Scientist: The target is a SiaC family regulatory phosphoprotein domain-containing protein from Marivirga.

Target sequence: MFRMSGTHQRPTVVIDIEKGFFEISGSSIPENPMDVFTPIFDHLNRYMEDPCPVTELHFRLDYFNTSTSKLMLDMIHKMESIKEQNGKDVKIKWFYREADDDMMEIGEDFANLCRLPIEIIPYS

Starting nanobody, numbered sequentially: EVQLVESGGGLVQAGGSLRLSCAASGSIEDDDMMGWYRQAPGKQRVVVASILDVWFTLYSNSVKGRFTISRDNAKNTVYLQMNSLKPEDTAVYYCWLYLGFSKTYWGQGTQVTVSS

All structures and binding outcomes here are computed predictions, not laboratory measurements.

Is the nanobody variant with Met33 to Leu, in CDR1, a poorer binder than the starting sequence?

Colleague: No, it is predicted to bind better, and becomes the parent sequence. Like methionine, leucine rests against the target's Lys70 and Asp74, while the binder's Tyr98 loses a hydrogen bond to target Ser69. These contacts don't explain the gain, though leucine's lower flexibility may help.

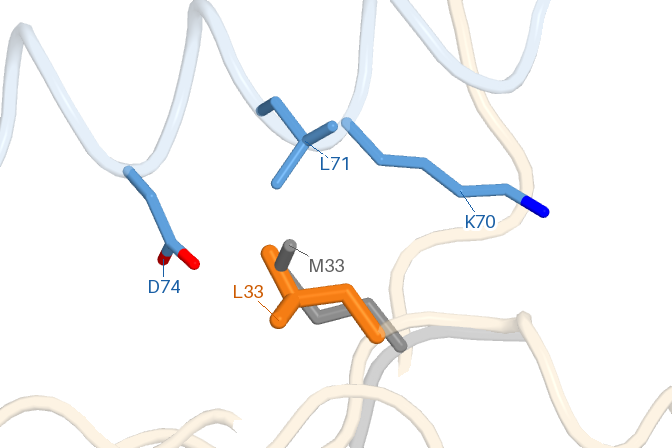
Met33 to Leu beside Lys70, Leu71 and Asp74, with the old side chain gray, the new one orange and target residues blue. The close-ups each come from a single predicted structure, whose polar contacts are dashed; the text goes by what most predictions agree on, which may be fewer bonds.

Scientist: What is your verdict on Tyr98 to Phe with Phe101 to Ile, both in CDR3: help, hindrance or neither?

Colleague: A predicted hindrance, so the parent sequence stays. Phe98 keeps tyrosine's contacts with the target's Lys70, Leu73 and Leu113. Phe101 lay against target Phe64, Asn65, Thr66, Ser69 and Ile106, with a backbone hydrogen bond to Ser69, whereas isoleucine sits by Asp109 and Phe110. That displacement may be costly, but either change could cause it.

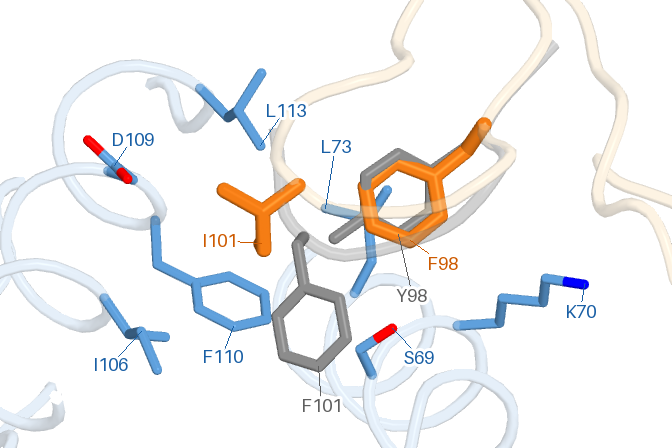
Tyr98 to Phe and Phe101 to Ile, with target residues including Ser69, Leu73, Asp109 and Phe110.

Scientist: How does Phe101 to Leu alone affect the thermodynamic favourability of binding?

Colleague: It is predicted to be essentially unaffected, and the change is not kept. Leucine still reaches the target's Phe64, Thr66 and Ile106 and retains the backbone bond to Ser69. This largely hydrophobic patch apparently doesn't require an aromatic ring.

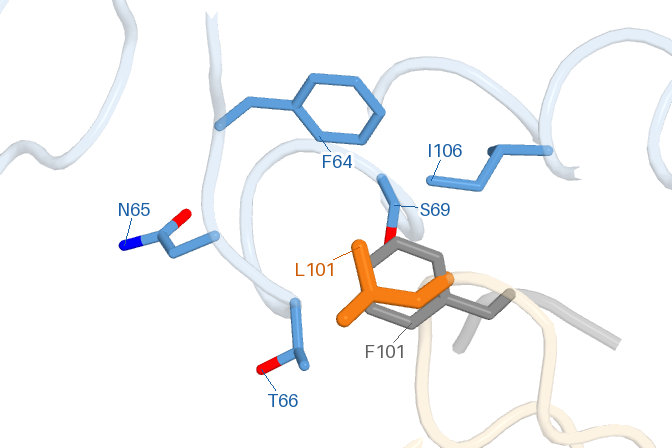
Phe101 to Leu among target Phe64, Asn65, Thr66, Ser69 and Ile106.

Scientist: Does Tyr98 to Lys with Leu99 to Val, also in CDR3, make a poorer binder?

Colleague: Yes, a much poorer one in the prediction, with no reliable binding pose. Leu99 only grazes the target, while Tyr98 covers its Lys70, Leu73 and Leu113. A positive charge beside a lysine and two leucines is my suspect, though the changes aren't separated.

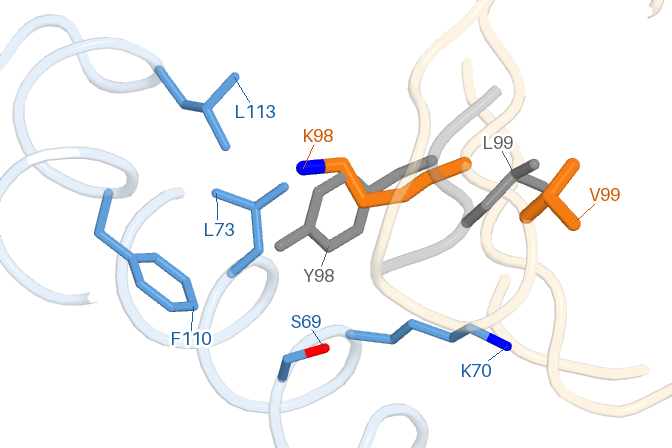
Tyr98 to Lys and Leu99 to Val, laid onto the parent pose near target Lys70, Leu73 and Leu113.

Scientist: And your verdict on Tyr98 to Pro with Leu99 to Gln?

Colleague: A large predicted hindrance, again without a trustworthy pose. Proline cannot cover the target's leucines as tyrosine does, and it constrains the backbone, which could distort CDR3. Glutamine's share is unknown.

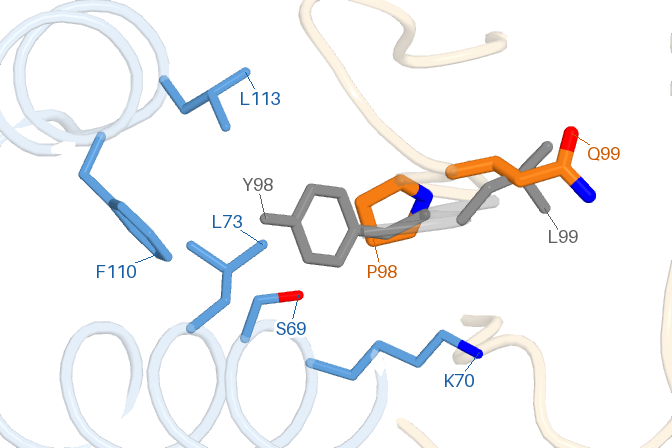
Tyr98 to Pro and Leu99 to Gln, laid onto the parent pose near target Lys70, Leu73 and Leu113.

Scientist: What happens to the favourability of binding with Trp55 to Val in CDR2?

Colleague: It is predicted to go down. Tryptophan leans on the target's Met34, whereas the smaller valine finds no lasting partner. The binder's Leu33, Tyr37 and Leu58 also lose contacts along the target helix bearing Lys70, Asp74 and His77, so the large ring may help seat the nanobody.

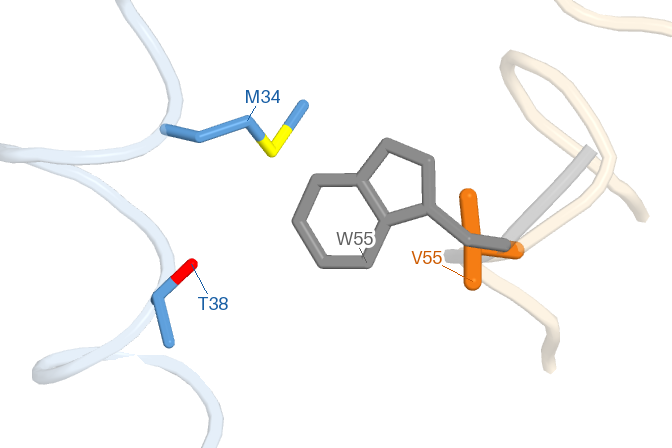
Trp55 to Val near target Met34 and Thr38.

Scientist: Is the variant with Leu52 to Trp in CDR2 and Phe101 to Val a poorer binder?

Colleague: Yes, it is predicted to be far poorer, and its placement is uncertain. Leu52 meets the target's Leu71, where tryptophan may be too bulky, and valine may be too short to span Phe64 and Ile106. Either could be responsible.

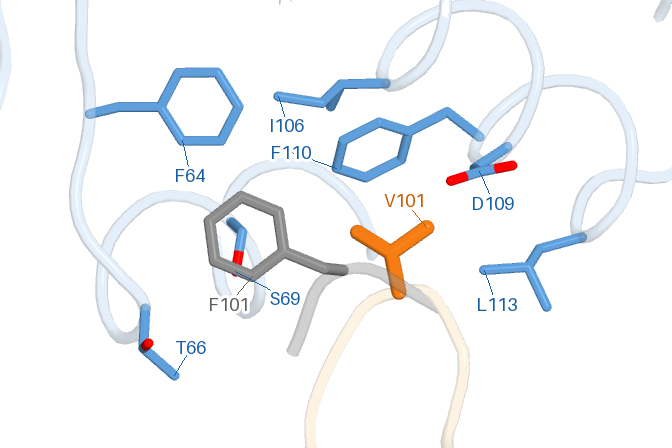
Phe101 to Val, with target residues including Phe64, Thr66, Ser69 and Ile106.

Scientist: Would you call Phe101 to Ile with Thr104 to Phe, in CDR3, a help, a hindrance or neither?

Colleague: A predicted help, and this becomes the parent sequence. Thr104 hardly reached the target's Leu113, but phenylalanine lies against both Leu73 and Leu113, plausibly burying more hydrophobic surface. This time Ile101 stays by target Phe64, Thr66 and Ile106 and keeps the backbone bond to Ser69. The binder's Ser102 also gains a hydrogen bond to target Asp109. Neither change earns sole credit, and isoleucine's fit seems to depend on its neighbours.

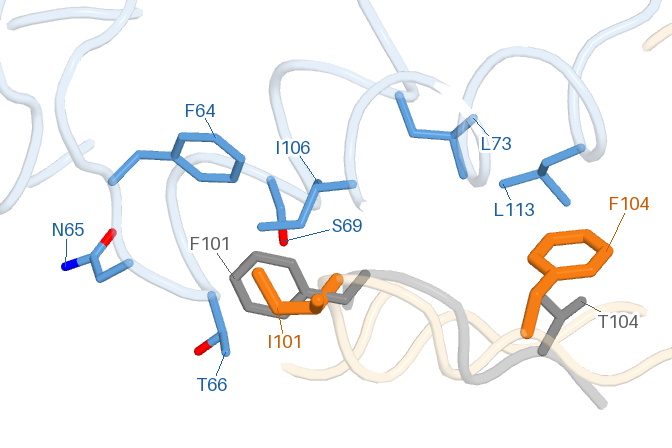
Phe101 to Ile and Thr104 to Phe, with target residues including Phe64, Leu73, Ile106 and Leu113.

Scientist: How do Leu58 to Met and Tyr59 to Arg, together in CDR2, affect the favourability of binding?

Colleague: The prediction has it falling sharply, with no dependable pose. Leu58 fits among the target's Phe41, Asp74 and Lys78, and Tyr59 just brushes Lys78. Methionine may be too long, or arginine may repel that lysine.

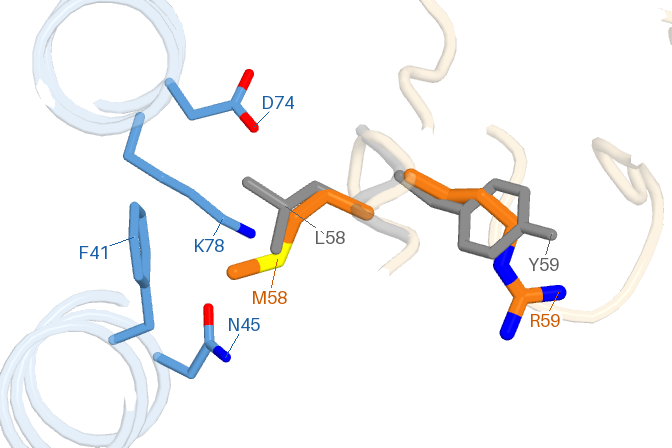
Leu58 to Met and Tyr59 to Arg, laid onto the parent pose near target Phe41, Asp74 and Lys78.

Scientist: Does Leu33 to Val give a poorer binder?

Colleague: Yes, far poorer by prediction. Valine still touches the target's Lys70 but no longer reaches Asp74. Both methionine and leucine span the two, which suggests that this position needs length as well as hydrophobicity.

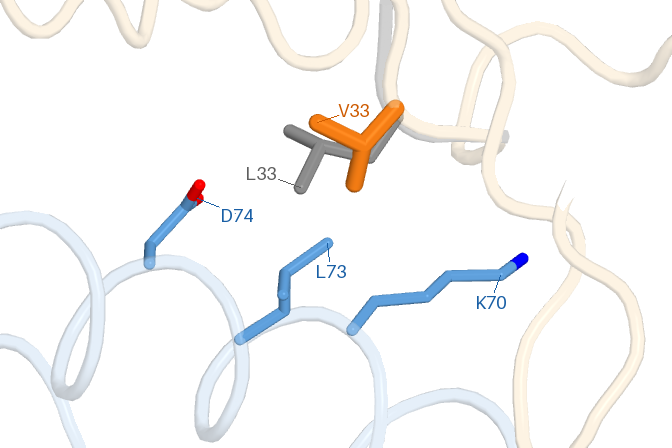
Leu33 to Val beside target Lys70, Leu73 and Asp74.

Scientist: What is your verdict on Trp55 to Phe with Tyr98 to Met?

Colleague: A major predicted hindrance. Phe55, like valine before it, fails to hold the target's Met34. Met98 keeps the partners tyrosine has in this parent sequence, target Ser69, Lys70, Leu73 and Phe110, but the binder's Asp31 loses a salt bridge to Lys70. Those losses may contribute, though new contacts appear too, and the size of the drop is hard to explain.

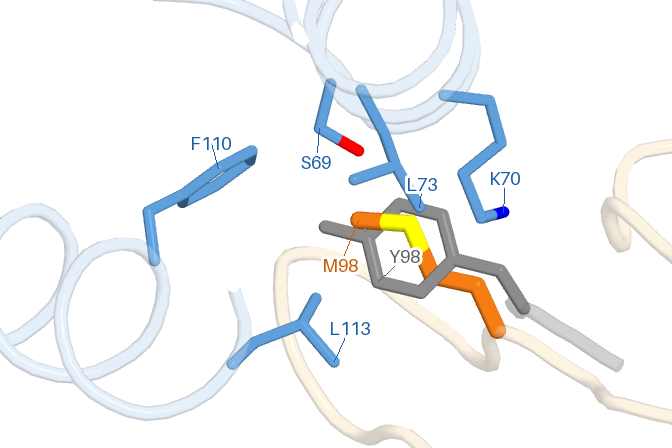
Tyr98 to Met, with target Ser69, Lys70, Leu73, Phe110 and Leu113.

Scientist: How is the favourability of binding affected by Leu33 to Tyr with Ile101 to Asn?

Colleague: It is computed to drop steeply, and no convincing complex emerges. Tyrosine may crowd the space leucine fills against the target's Lys70 and Asp74, while asparagine brings a polar amide to the patch around Phe64 and Ile106. The pair doesn't reveal which matters more.

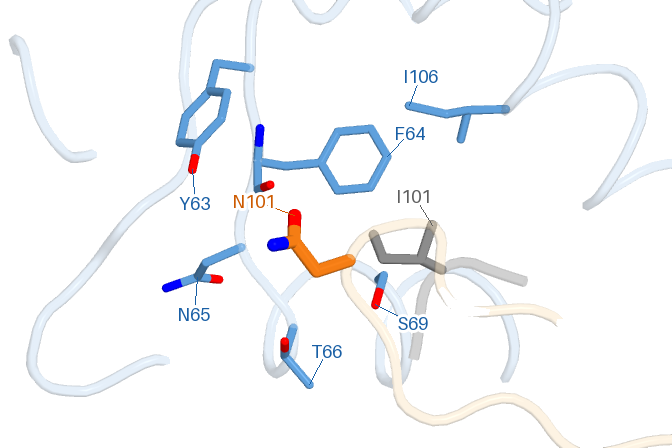
Ile101 to Asn, with target residues including Phe64, Thr66, Ser69 and Ile106.

Scientist: Is the variant with Leu33 to Glu and Leu58 to Asp a poorer binder?

Colleague: Yes, predicted to be much poorer, with no settled pose. Both leucines touch the target's Asp74, so each change puts a negative charge beside another. Repulsion and lost hydrophobic contact could outweigh any attraction to the target's Lys70 and Lys78.

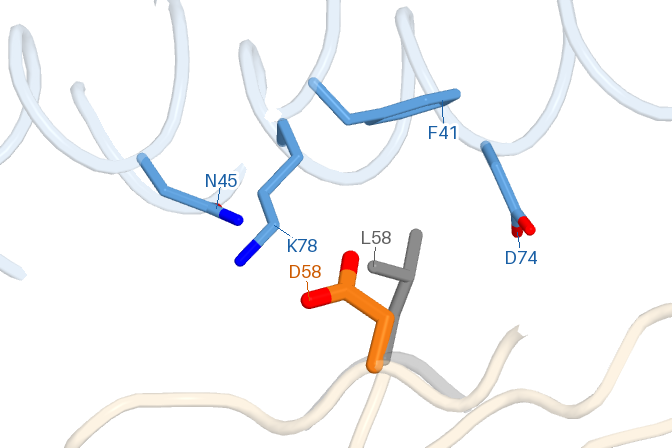
Leu58 to Asp, laid onto the parent pose near target Phe41, Asn45, Asp74 and Lys78.

Scientist: Then is Leu58 to Arg, by itself, a help, a hindrance or neither?

Colleague: A severe predicted hindrance, leaving the pose unresolved. Arginine could in principle pair with the target's Asp74, but it is much longer than leucine and would lie near the positive Lys78. I infer that the space beside target Phe41 suits something compact and uncharged.

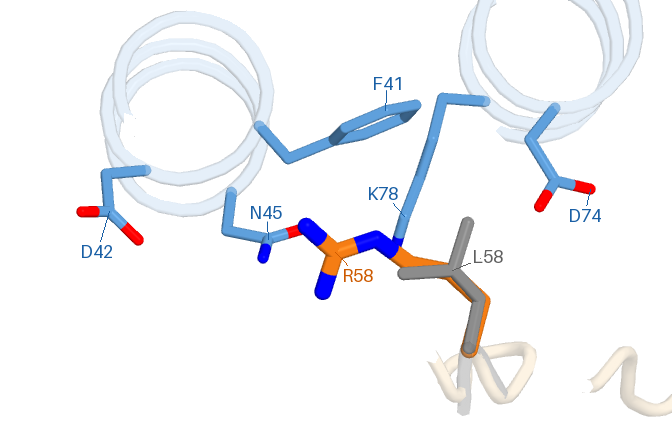
Leu58 to Arg, laid onto the parent pose near target Phe41, Asp42, Asp74 and Lys78.

Scientist: What do Ser50 to Pro in CDR2 and Phe104 to Ser do to the favourability of binding?

Colleague: It is predicted to fall a long way, and the nanobody has no credible placement. Proline lacks the hydroxyl with which Ser50 can hydrogen bond to the target's Asp74, and may disrupt the binder's strand. Ser104 cannot replace phenylalanine's cover of target Leu73 and Leu113. Both losses could count.

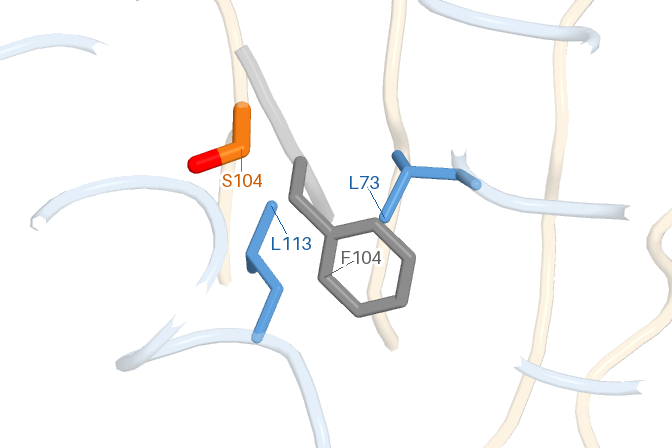
Phe104 to Ser beside target Leu73 and Leu113.

Scientist: Does Tyr98 to Asp alone make a poorer binder?

Colleague: Yes, a far poorer one in the prediction, without a reliable pose. Although the target's Lys70 offers an opposite charge, tyrosine also lies against Leu73 and Phe110. A short, charged side chain is probably costly to bury there.

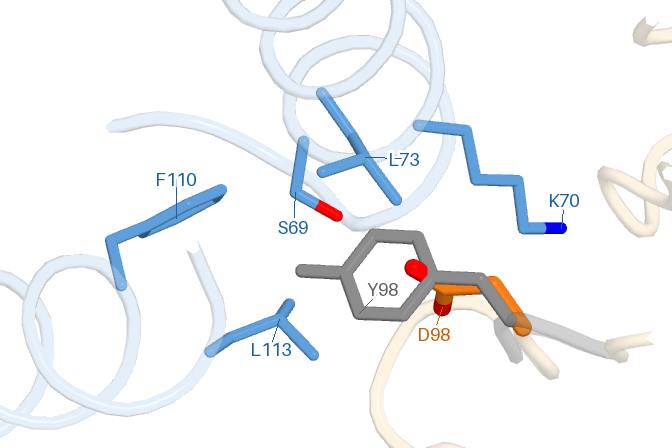
Tyr98 to Asp, laid onto the parent pose near target Lys70, Leu73 and Phe110.

Scientist: And your verdict on Tyr98 to Ala?

Colleague: A large predicted hindrance, with the pose again in doubt. Alanine adds no charge, so losing the ring appears sufficient, presumably by leaving a gap against the target's Lys70, Leu73 and Phe110. Bulk may not be everything, since the paired variants with phenylalanine or methionine here also fare worse.

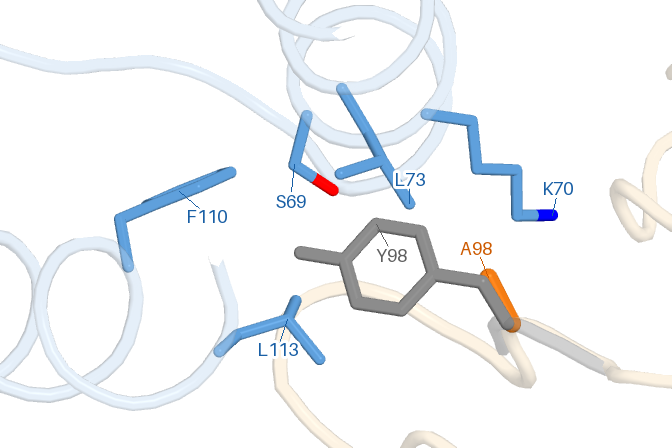
Tyr98 to Ala, laid onto the parent pose near target Lys70, Leu73 and Phe110.

Scientist: How is the favourability of binding affected by Leu58 to Asn with Leu99 to Ala?

Colleague: It is predicted to go up, and both changes are kept. Asparagine retains leucine's contact with the target's Phe41 and Lys78 and adds hydrogen bonds to Asp74 and Lys78. Its neutral amide, near leucine in size, can donate to one and accept from the other. Ala99, like leucine, only skims the target.

Elsewhere, binder Arg45 gains a hydrogen bond to the backbone of target Leu113. Binder Trp55 leaves target Met34, and Ile101 trades target Thr66 and the Ser69 bond for Phe110, so those contacts aren't indispensable. Asparagine is the likelier contributor, but it isn't tested alone.

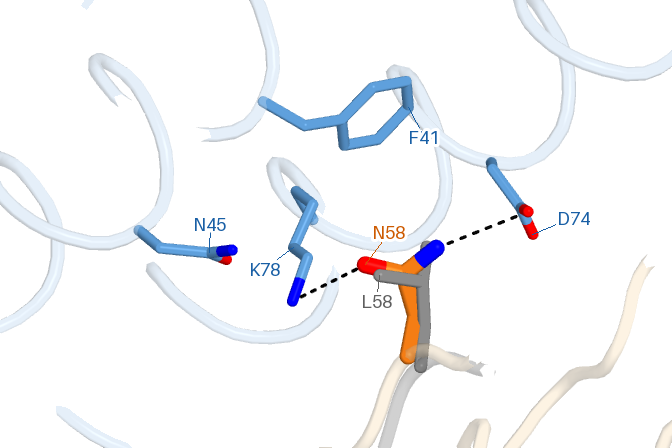
Leu58 to Asn among target Phe41, Asn45, Asp74 and Lys78.

Scientist: Which design is best overall?

Colleague: That one, carrying Met33 to Leu, Leu58 to Asn, Leu99 to Ala, Phe101 to Ile and Thr104 to Phe. It is predicted to bind far better than the start, with a confidently modelled interface.

Final sequence: EVQLVESGGGLVQAGGSLRLSCAASGSIEDDDLMGWYRQAPGKQRVVVASILDVWFTNYSNSVKGRFTISRDNAKNTVYLQMNSLKPEDTAVYYCWLYAGISKFYWGQGTQVTVSS

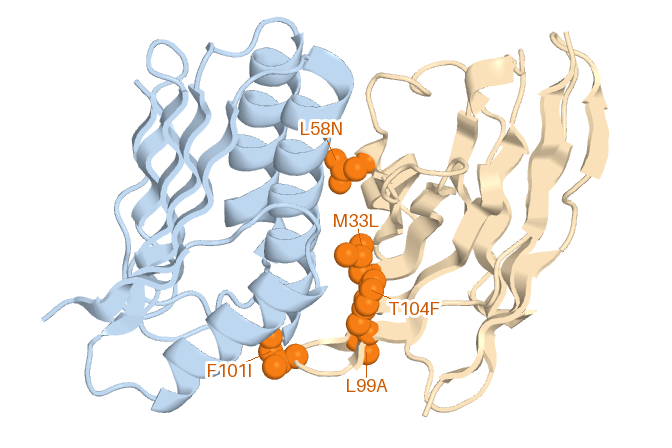
The final complex, with the target pale blue, the binder pale orange and side chains that differ from the start as orange spheres.

Scientist: So what does this target want from a binder?

Colleague: The predictions favour hydrophobic cover along its helix from Ser69 to Lys78, with polar partners for the charged residues. On the binder, that means leucine at 33 against target Lys70 and Asp74, tyrosine at 98 over Leu73, a sizeable hydrophobic residue at 101 by Ile106, and phenylalanine at 104 on Leu113. Position 58 appears to suit a compact, neutral side chain, with asparagine bridging target Asp74 and Lys78 in the best design.

Around these, binder Asp31 and Asp32 pair with target Lys70, Ser50 bonds to Asp74, and Leu52 and Phe56 cover Leu71. The framework contributes too, with Tyr37 and Val47 at target His77 and Arg45 at Glu80, though several of these supporting positions are never varied.

The predictions argue against shortening binder residue 33, shrinking or charging 98, putting a charge at 58, or replacing Trp55 with something smaller, even though its target contact is eventually lost. Proline at 50 or 98, large aromatics at 33 or 52, and polar residues at 101 or 104 also look unfavourable, but that evidence comes only from paired changes.